A histidine sits between an aspartate and a serine in an exposed loop of the target, offering a ring that can both stack against a neighbour and form hydrogen bonds. That loop, a second loop and nearby strands made up most of the site for a nanobody designed against a DUF7848 domain-containing protein from Streptomyces.

Target sequence: MGPRGGARRATYRFREYTIGLDRRPQAEPHSFTMQCADCGDHSAPHGSGEGGTEWAVAHLKAHPGHLAYREIITRPYRFEPGVWR

Starting nanobody: QVQLVESGGGLVQSGDSLRLSCTASGRTSSIDSMGWYRQAPGKRRELVADITKGGSIAYADSVKGRFTISRDNTKDTVYLQMNSLKPEDTAVYYCNAFIIRPAVHYWGKGTQVTVSS

Here is the predicted structure of the unmutated complex.
Amino acid sequence: MGPRGGARRATYRFREYTIGLDRRPQAEPHSFTMQCADCGDHSAPHGSGEGGTEWAVAHLKAHPGHLAYREIITRPYRFEPGVWR
Amino acid sequence: QVQLVESGGGLVQSGDSLRLSCTASGRTSSIDSMGWYRQAPGKRRELVADITKGGSIAYADSVKGRFTISRDNTKDTVYLQMNSLKPEDTAVYYCNAFIIRPAVHYWGKGTQVTVSS
């Protein structure tokens, strides 16, 4: 609420938002990249997790001691404006 | 921080070849991979091919054996050789650069490829 001086009144409004996956046609695709936690080498980004898993299997065969991995995922999210309150 | 400029798109007939190129500028030393995505009308943008600085390559199943990605690290340039083109390859092709840390994709403006039957 704004300051109350003399005869003036103020009402503050805010807009509700929801956050979710960006479903617009121009949204970035989801991307999935597997990275070896031992040496930092990594797959190309894939459209799903299978490609990174295949890369990791091949990497382990070449580097038998490299057991630890992490997956890097990018997903586009977007706020959708809702009602004013 | 990274700008990407594509070239090489156009209108061709089924069975023809095209070669796309994309050059990166800006903070290119941070780029971990470069590649190509495509978006046909009414469809989601999808991976076509990507190549890492270390030479690892990903292809979409639909283009394996027909498309070849290559990279010239001295020019920060990636190429996509597209052979045996089909009408279903019709799309806007977007160059992409991926930096792992922080995880970010950079995109070009896209180049139209149209394959008539």

All structures and binding changes here came from a computational model that judged predicted interfaces, and none was measured. Numbering runs sequentially along each chain, without an antibody scheme.

At the start, the binder's CDR3 lay against the target's strands and adjoining loop, CDR2 met the target's H42 to H46 stretch, and the framework covered target P25, E28 and P29. Each variant made one replacement in the incumbent, the best design up to that point.

## Variant 1: I100F

I100F, in CDR3, was predicted to diminish binding sharply. The isoleucine had rested against target H42 and I72, but with phenylalanine the model could not place the nanobody reliably. The ring may have been too bulky for that space.

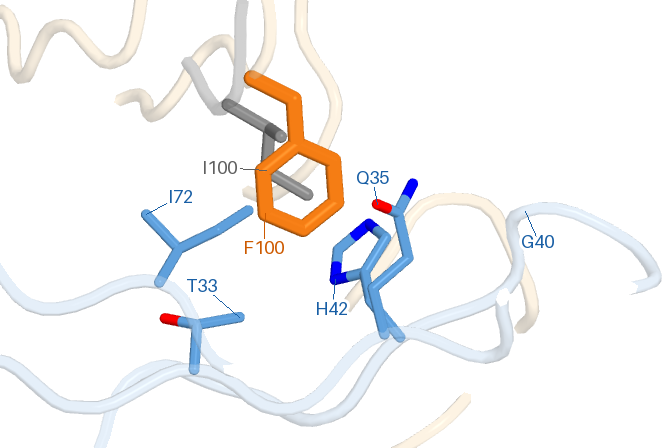
I100F near target H42 and I72, with the old side chain gray, the new one orange and target residues blue. In every panel, a dashed line is a polar contact in that particular model; the text counts only contacts that most of the models share.

## Variant 2: D32G

Predicted affinity held about level with D32G in CDR1, and the incumbent stayed. Aspartate and glycine each only grazed target H42, suggesting that the carboxylate had offered little net benefit.

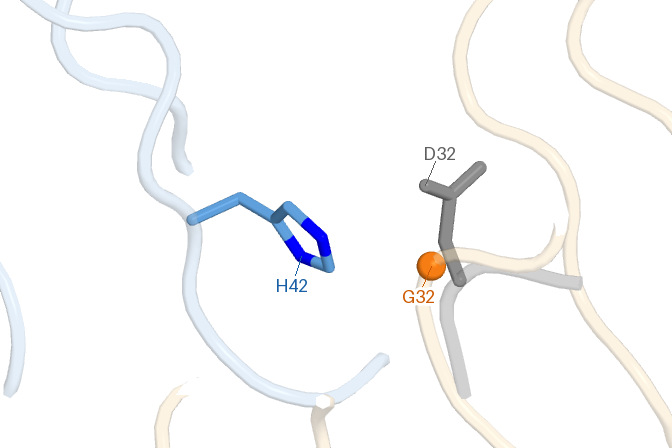
D32G beside target H42.

## Variant 3: I100N

The modelled interaction got much weaker with I100N. No dependable bound arrangement emerged to replace isoleucine's contacts with target H42 and I72. A short polar amide was probably a poor partner for the hydrocarbon side chain of I72.

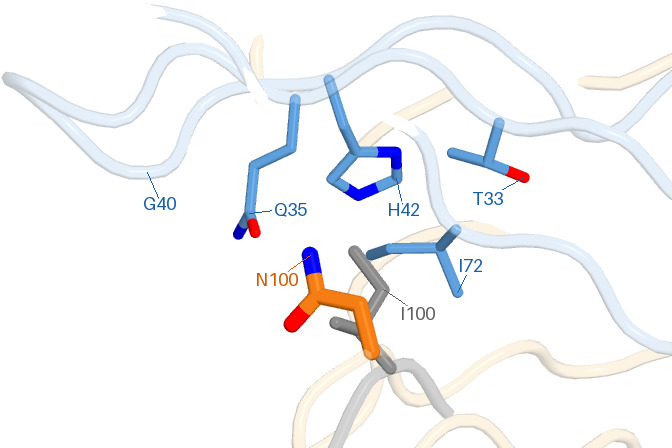
I100N near target Q35, H42 and I72.

## Variant 4: H105S

H105S, in CDR3, was expected to hurt. The histidine had hydrogen-bonded to target S31 and leaned on P45 and T74, whereas serine kept no lasting contact, presumably for lack of reach. The binder's A58, F98 and W107 also lost contacts.

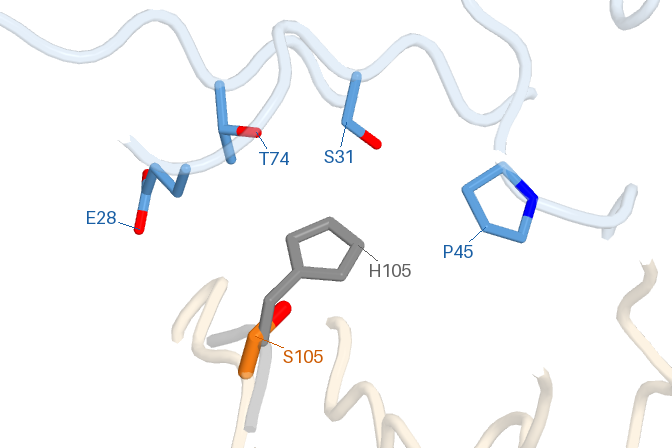
H105S near target S31, P45 and T74.

## Variant 5: I100L

With I100L, predicted affinity fell. Leucine retained target H42 and I72 and added T33 and Q35, so the contacts alone did not explain the drop. Isoleucine branches closer to the backbone, which may have suited the site or the loop's shape better.

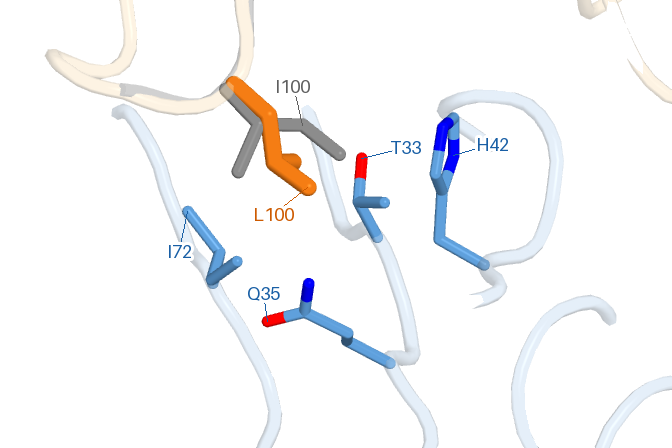
I100L among target T33, Q35, H42 and I72.

## Variant 6: H105G

H105G was predicted to diminish binding greatly. Without the side chain that had joined target S31, P45 and T74, the complex could not be modelled with confidence. Together with the serine result, this suggested that histidine anchored this part of CDR3.

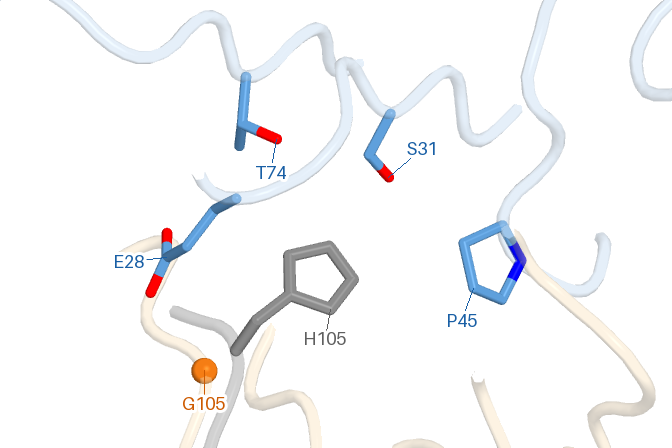
H105G near target S31, P45 and T74.

## Variant 7: D32N

D32N was predicted to boost binding and became the incumbent. Both residues only brushed target H42, so the contacts gave no explanation. Asparagine keeps aspartate's size while shedding the charge and adding a hydrogen-bond donor, possibly an advantage near a loop containing target D41.

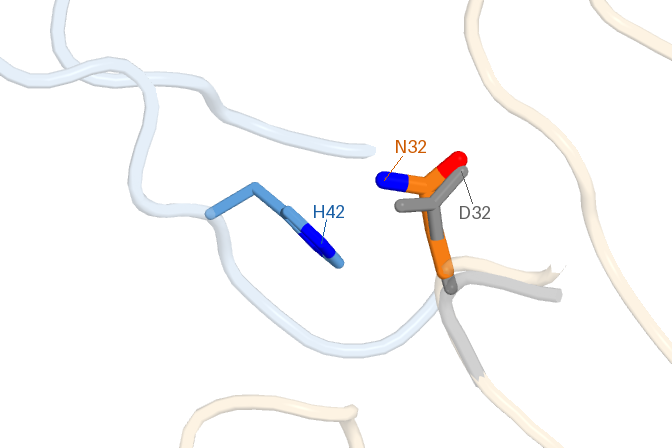
D32N beside target H42.

## Variant 8: S56N

The modelled interaction got stronger with S56N in CDR2, which was carried forward. Serine had hydrogen-bonded to target W55. Asparagine instead lay against that ring and bonded to target D41 and the backbone of H42, although binder D50 lost touch with target A44. The longer amide, both donor and acceptor, appeared to tie CDR2 to the target loop.

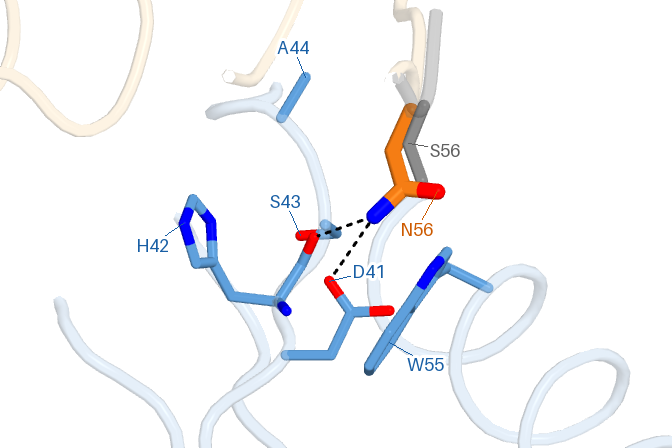
S56N near target D41, H42 and W55.

## Variant 9: D50E

D50E, in CDR2, left predicted affinity essentially unchanged and was not kept. Glutamate reached target A44 as well as the P45 that aspartate had touched, and binder L47 met target H46. Binder H105 and W107 lost contact with target T74 and E28, respectively, so gains and losses may have cancelled.

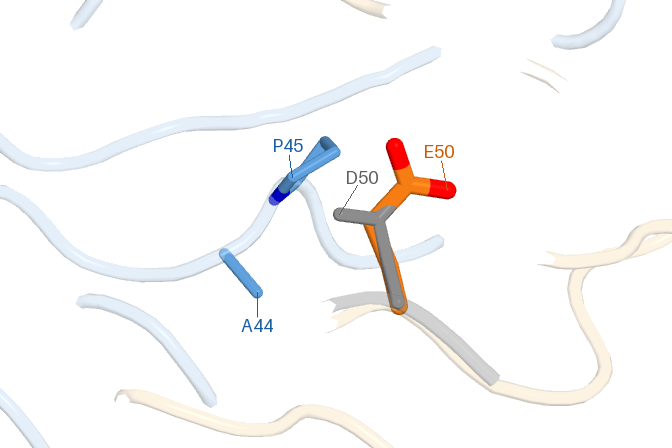
D50E beside target A44 and P45.

## Variant 10: G54Y

Predicted affinity rose with G54Y in CDR2, making it the incumbent. Glycine had made no persistent contact, while tyrosine lay across target G40, D41 and H42. Binder N32 now hydrogen-bonded to target H42, and binder N56 to W55, though binder A58 left target H46. The broad ring probably covered unused loop surface and helped seat its neighbours.

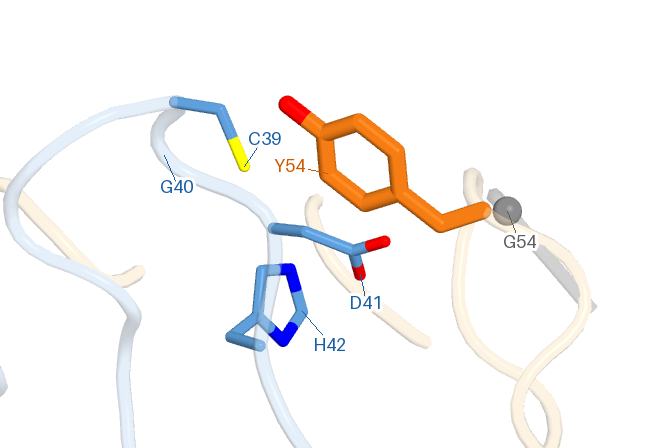
G54Y beside target G40, D41 and H42.

## Variant 11: F98I

F98I, in CDR3, was expected to hurt. Phenylalanine had spanned target T33 and P45, but isoleucine reached only P45. Binder H105 also let go of target S31 and P45, and new contacts from binder I100 and R101 did not compensate. The flat ring may have supported H105 as well as touching the target.

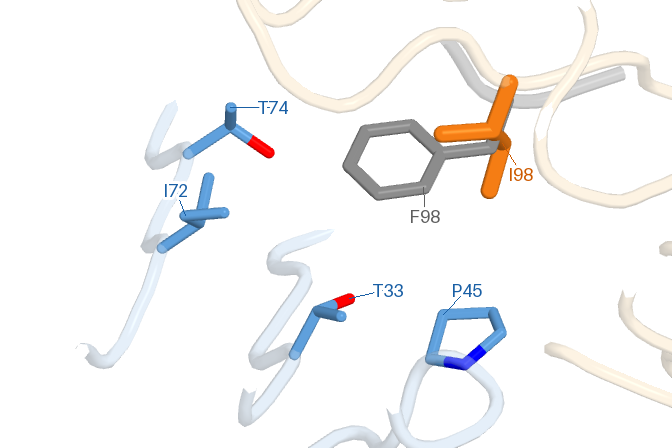
F98I near target T33 and P45.

## Variant 12: A103F

A103F, in CDR3, made the modelled interaction far weaker. Alanine had just skimmed target I72 and T74. Phenylalanine pressed against I72, but binder H105 lost packing with target S31 and P45, and binder R45 with target P29. The added bulk seemed to shift the nanobody off its existing contacts.

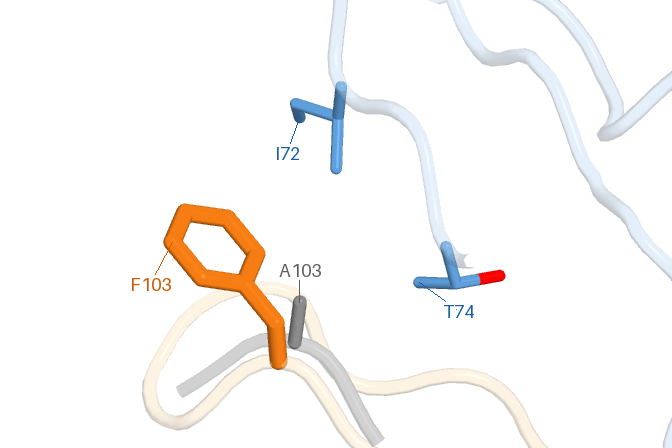
A103F beside target I72 and T74.

## Variant 13: S33R

Predicted affinity fell steeply with S33R in CDR1. Arginine sat against target P45, which serine had scarcely reached, and hydrogen bonds to the target backbone appeared elsewhere. However, binder R45, D50 and F98 lost target P29, A44 and T33, respectively. A long, charged side chain probably crowded the middle of the interface.

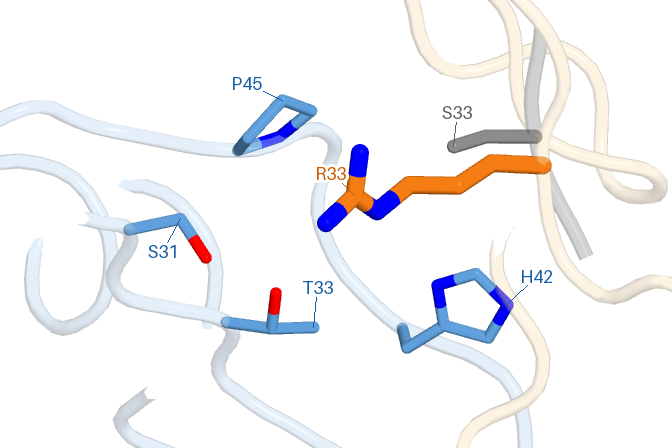
S33R near target T33, H42 and P45.

## Variant 14: I100Q

I100Q was expected to hurt badly. Glutamine kept isoleucine's contacts with target H42 and I72 and added hydrogen bonds to Q35 and H42, while binder N32, F98 and H105 each lost packing. Those bonds may not have repaid the cost of taking an amide out of water and unsettling its neighbours.

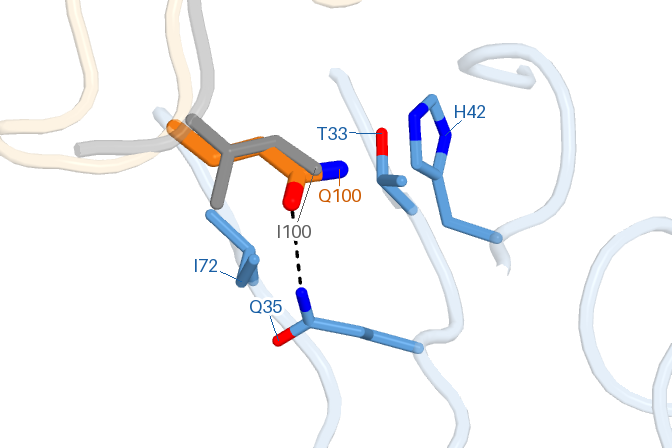
I100Q among target Q35, H42 and I72.

## Variant 15: I100T

The modelled interaction got weaker with I100T. Threonine hydrogen-bonded to target Q35 and retained I72 but no longer reached H42. Binder N32 and Y54 also lost interactions with that histidine, despite new bonds from CDR2 to the same loop. Threonine shares isoleucine's branching but was perhaps too short and polar to stand in for it.

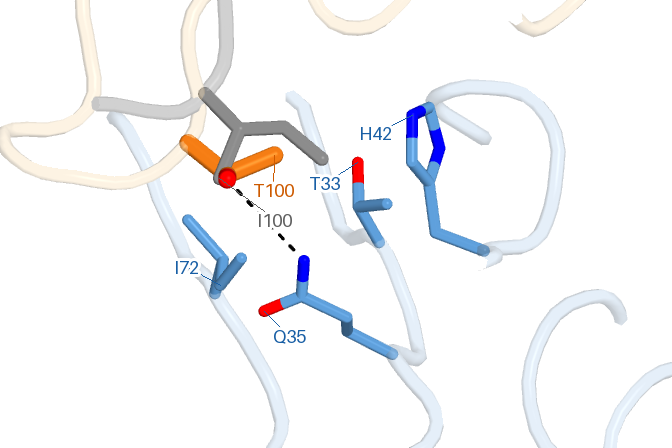
I100T near target Q35, H42 and I72.

## Variant 16: F98Y

F98Y was predicted to diminish binding. Tyrosine preserved phenylalanine's contacts with target T33 and P45 and added a hydrogen bond to T33. Farther off, binder R45 lost target P29 and binder W107 lost E28. Accommodating the hydroxyl may have tilted the framework away from that loop.

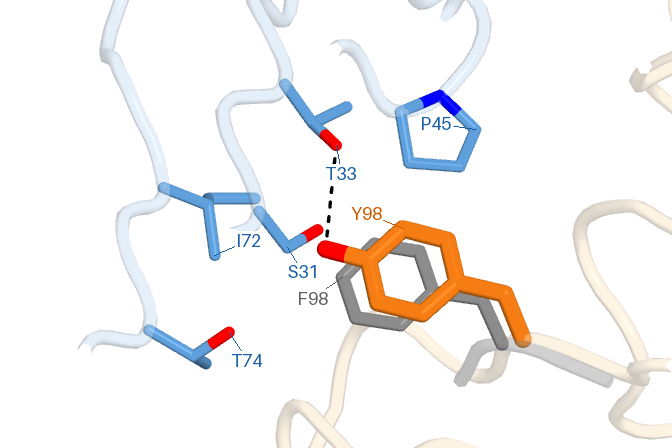
F98Y beside target T33 and P45.

## Variant 17: N32G

With N32G, predicted affinity fell. Asparagine had lain against target H42 and hydrogen-bonded to it, while glycine made only glancing contact. Binder W107 also lost its hydrogen bond to target E28. Glycine had earlier matched aspartate here, so the benefit seemed to lie in the amide itself, beyond the removal of charge.

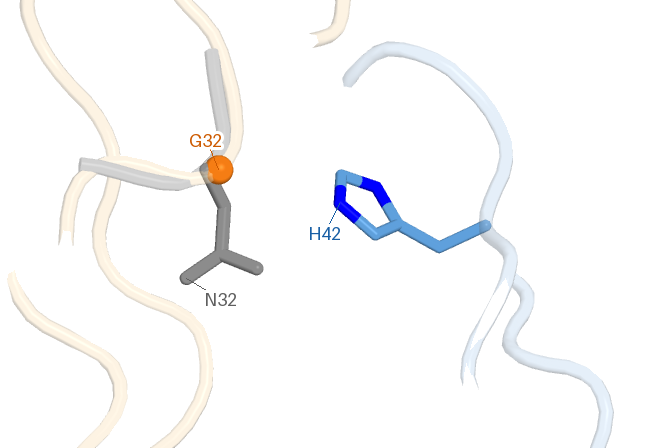
N32G beside target H42.

## Variant 18: F98L

F98L was expected to hurt. Like isoleucine, leucine kept target P45 but gave up T33. Binder Y54 and I100 gained contacts, while binder R45, H105 and W107 lost some. The replacements at this position together suggested a need for an aromatic ring's reach without a polar tip.

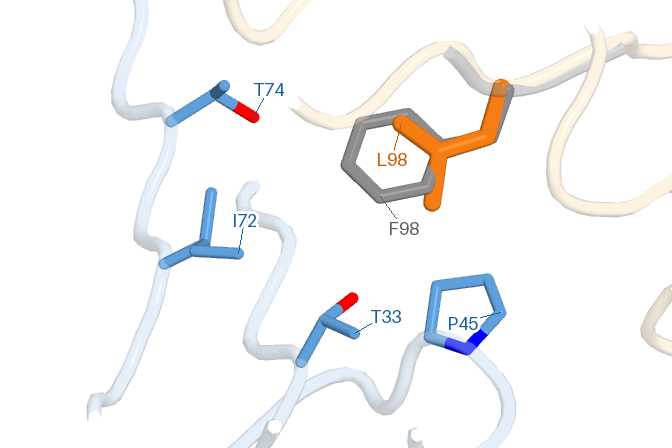
F98L near target T33 and P45.

## The final design

The overall best was variant 10, carrying D32N, S56N and G54Y. Its predicted binding was far stronger than that of the starting nanobody, though confidence in the modelled interface was only moderate.

Final nanobody: QVQLVESGGGLVQSGDSLRLSCTASGRTSSINSMGWYRQAPGKRRELVADITKYGNIAYADSVKGRFTISRDNTKDTVYLQMNSLKPEDTAVYYCNAFIIRPAVHYWGKGTQVTVSS

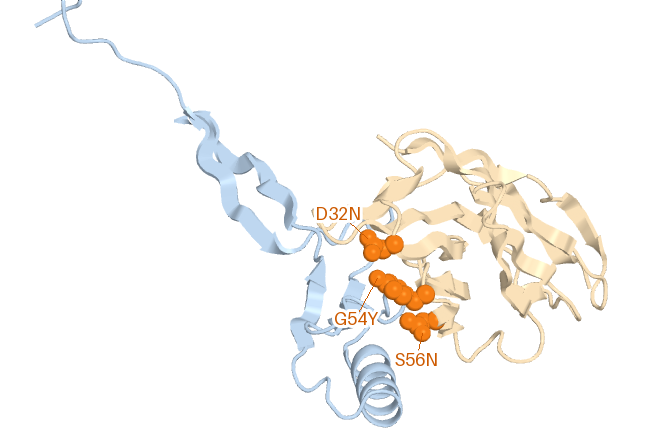
The final complex, with the target pale blue, the binder pale orange and the side chains that differ from the start as orange spheres.

## What the target wants

The predictions favored surrounding the target's H42 loop with neutral side chains able to stack or hydrogen-bond. On the binder, that meant an amide at 32 facing H42, a tyrosine at 54 across G40 to H42, and an amide at 56 linking D41, the H42 backbone and W55. Binder position 50 accepted either acidic residue.

In CDR3 they favored the original residues: phenylalanine at 98 across target T33 and P45, nonpolar, branched isoleucine at 100 against H42 and I72, and histidine at 105 joining S31, P45 and T74. The binder's Y37, Q39, R45 and W107 held the target's P25 to P29 loop but were never varied.

The predictions disfavored large side chains at binder 33 and 103, small ones at 105, and polar or aromatic ones at 100. They also cautioned against prizing a new hydrogen bond or contact for its own sake, since several came at the expense of packing elsewhere in the interface.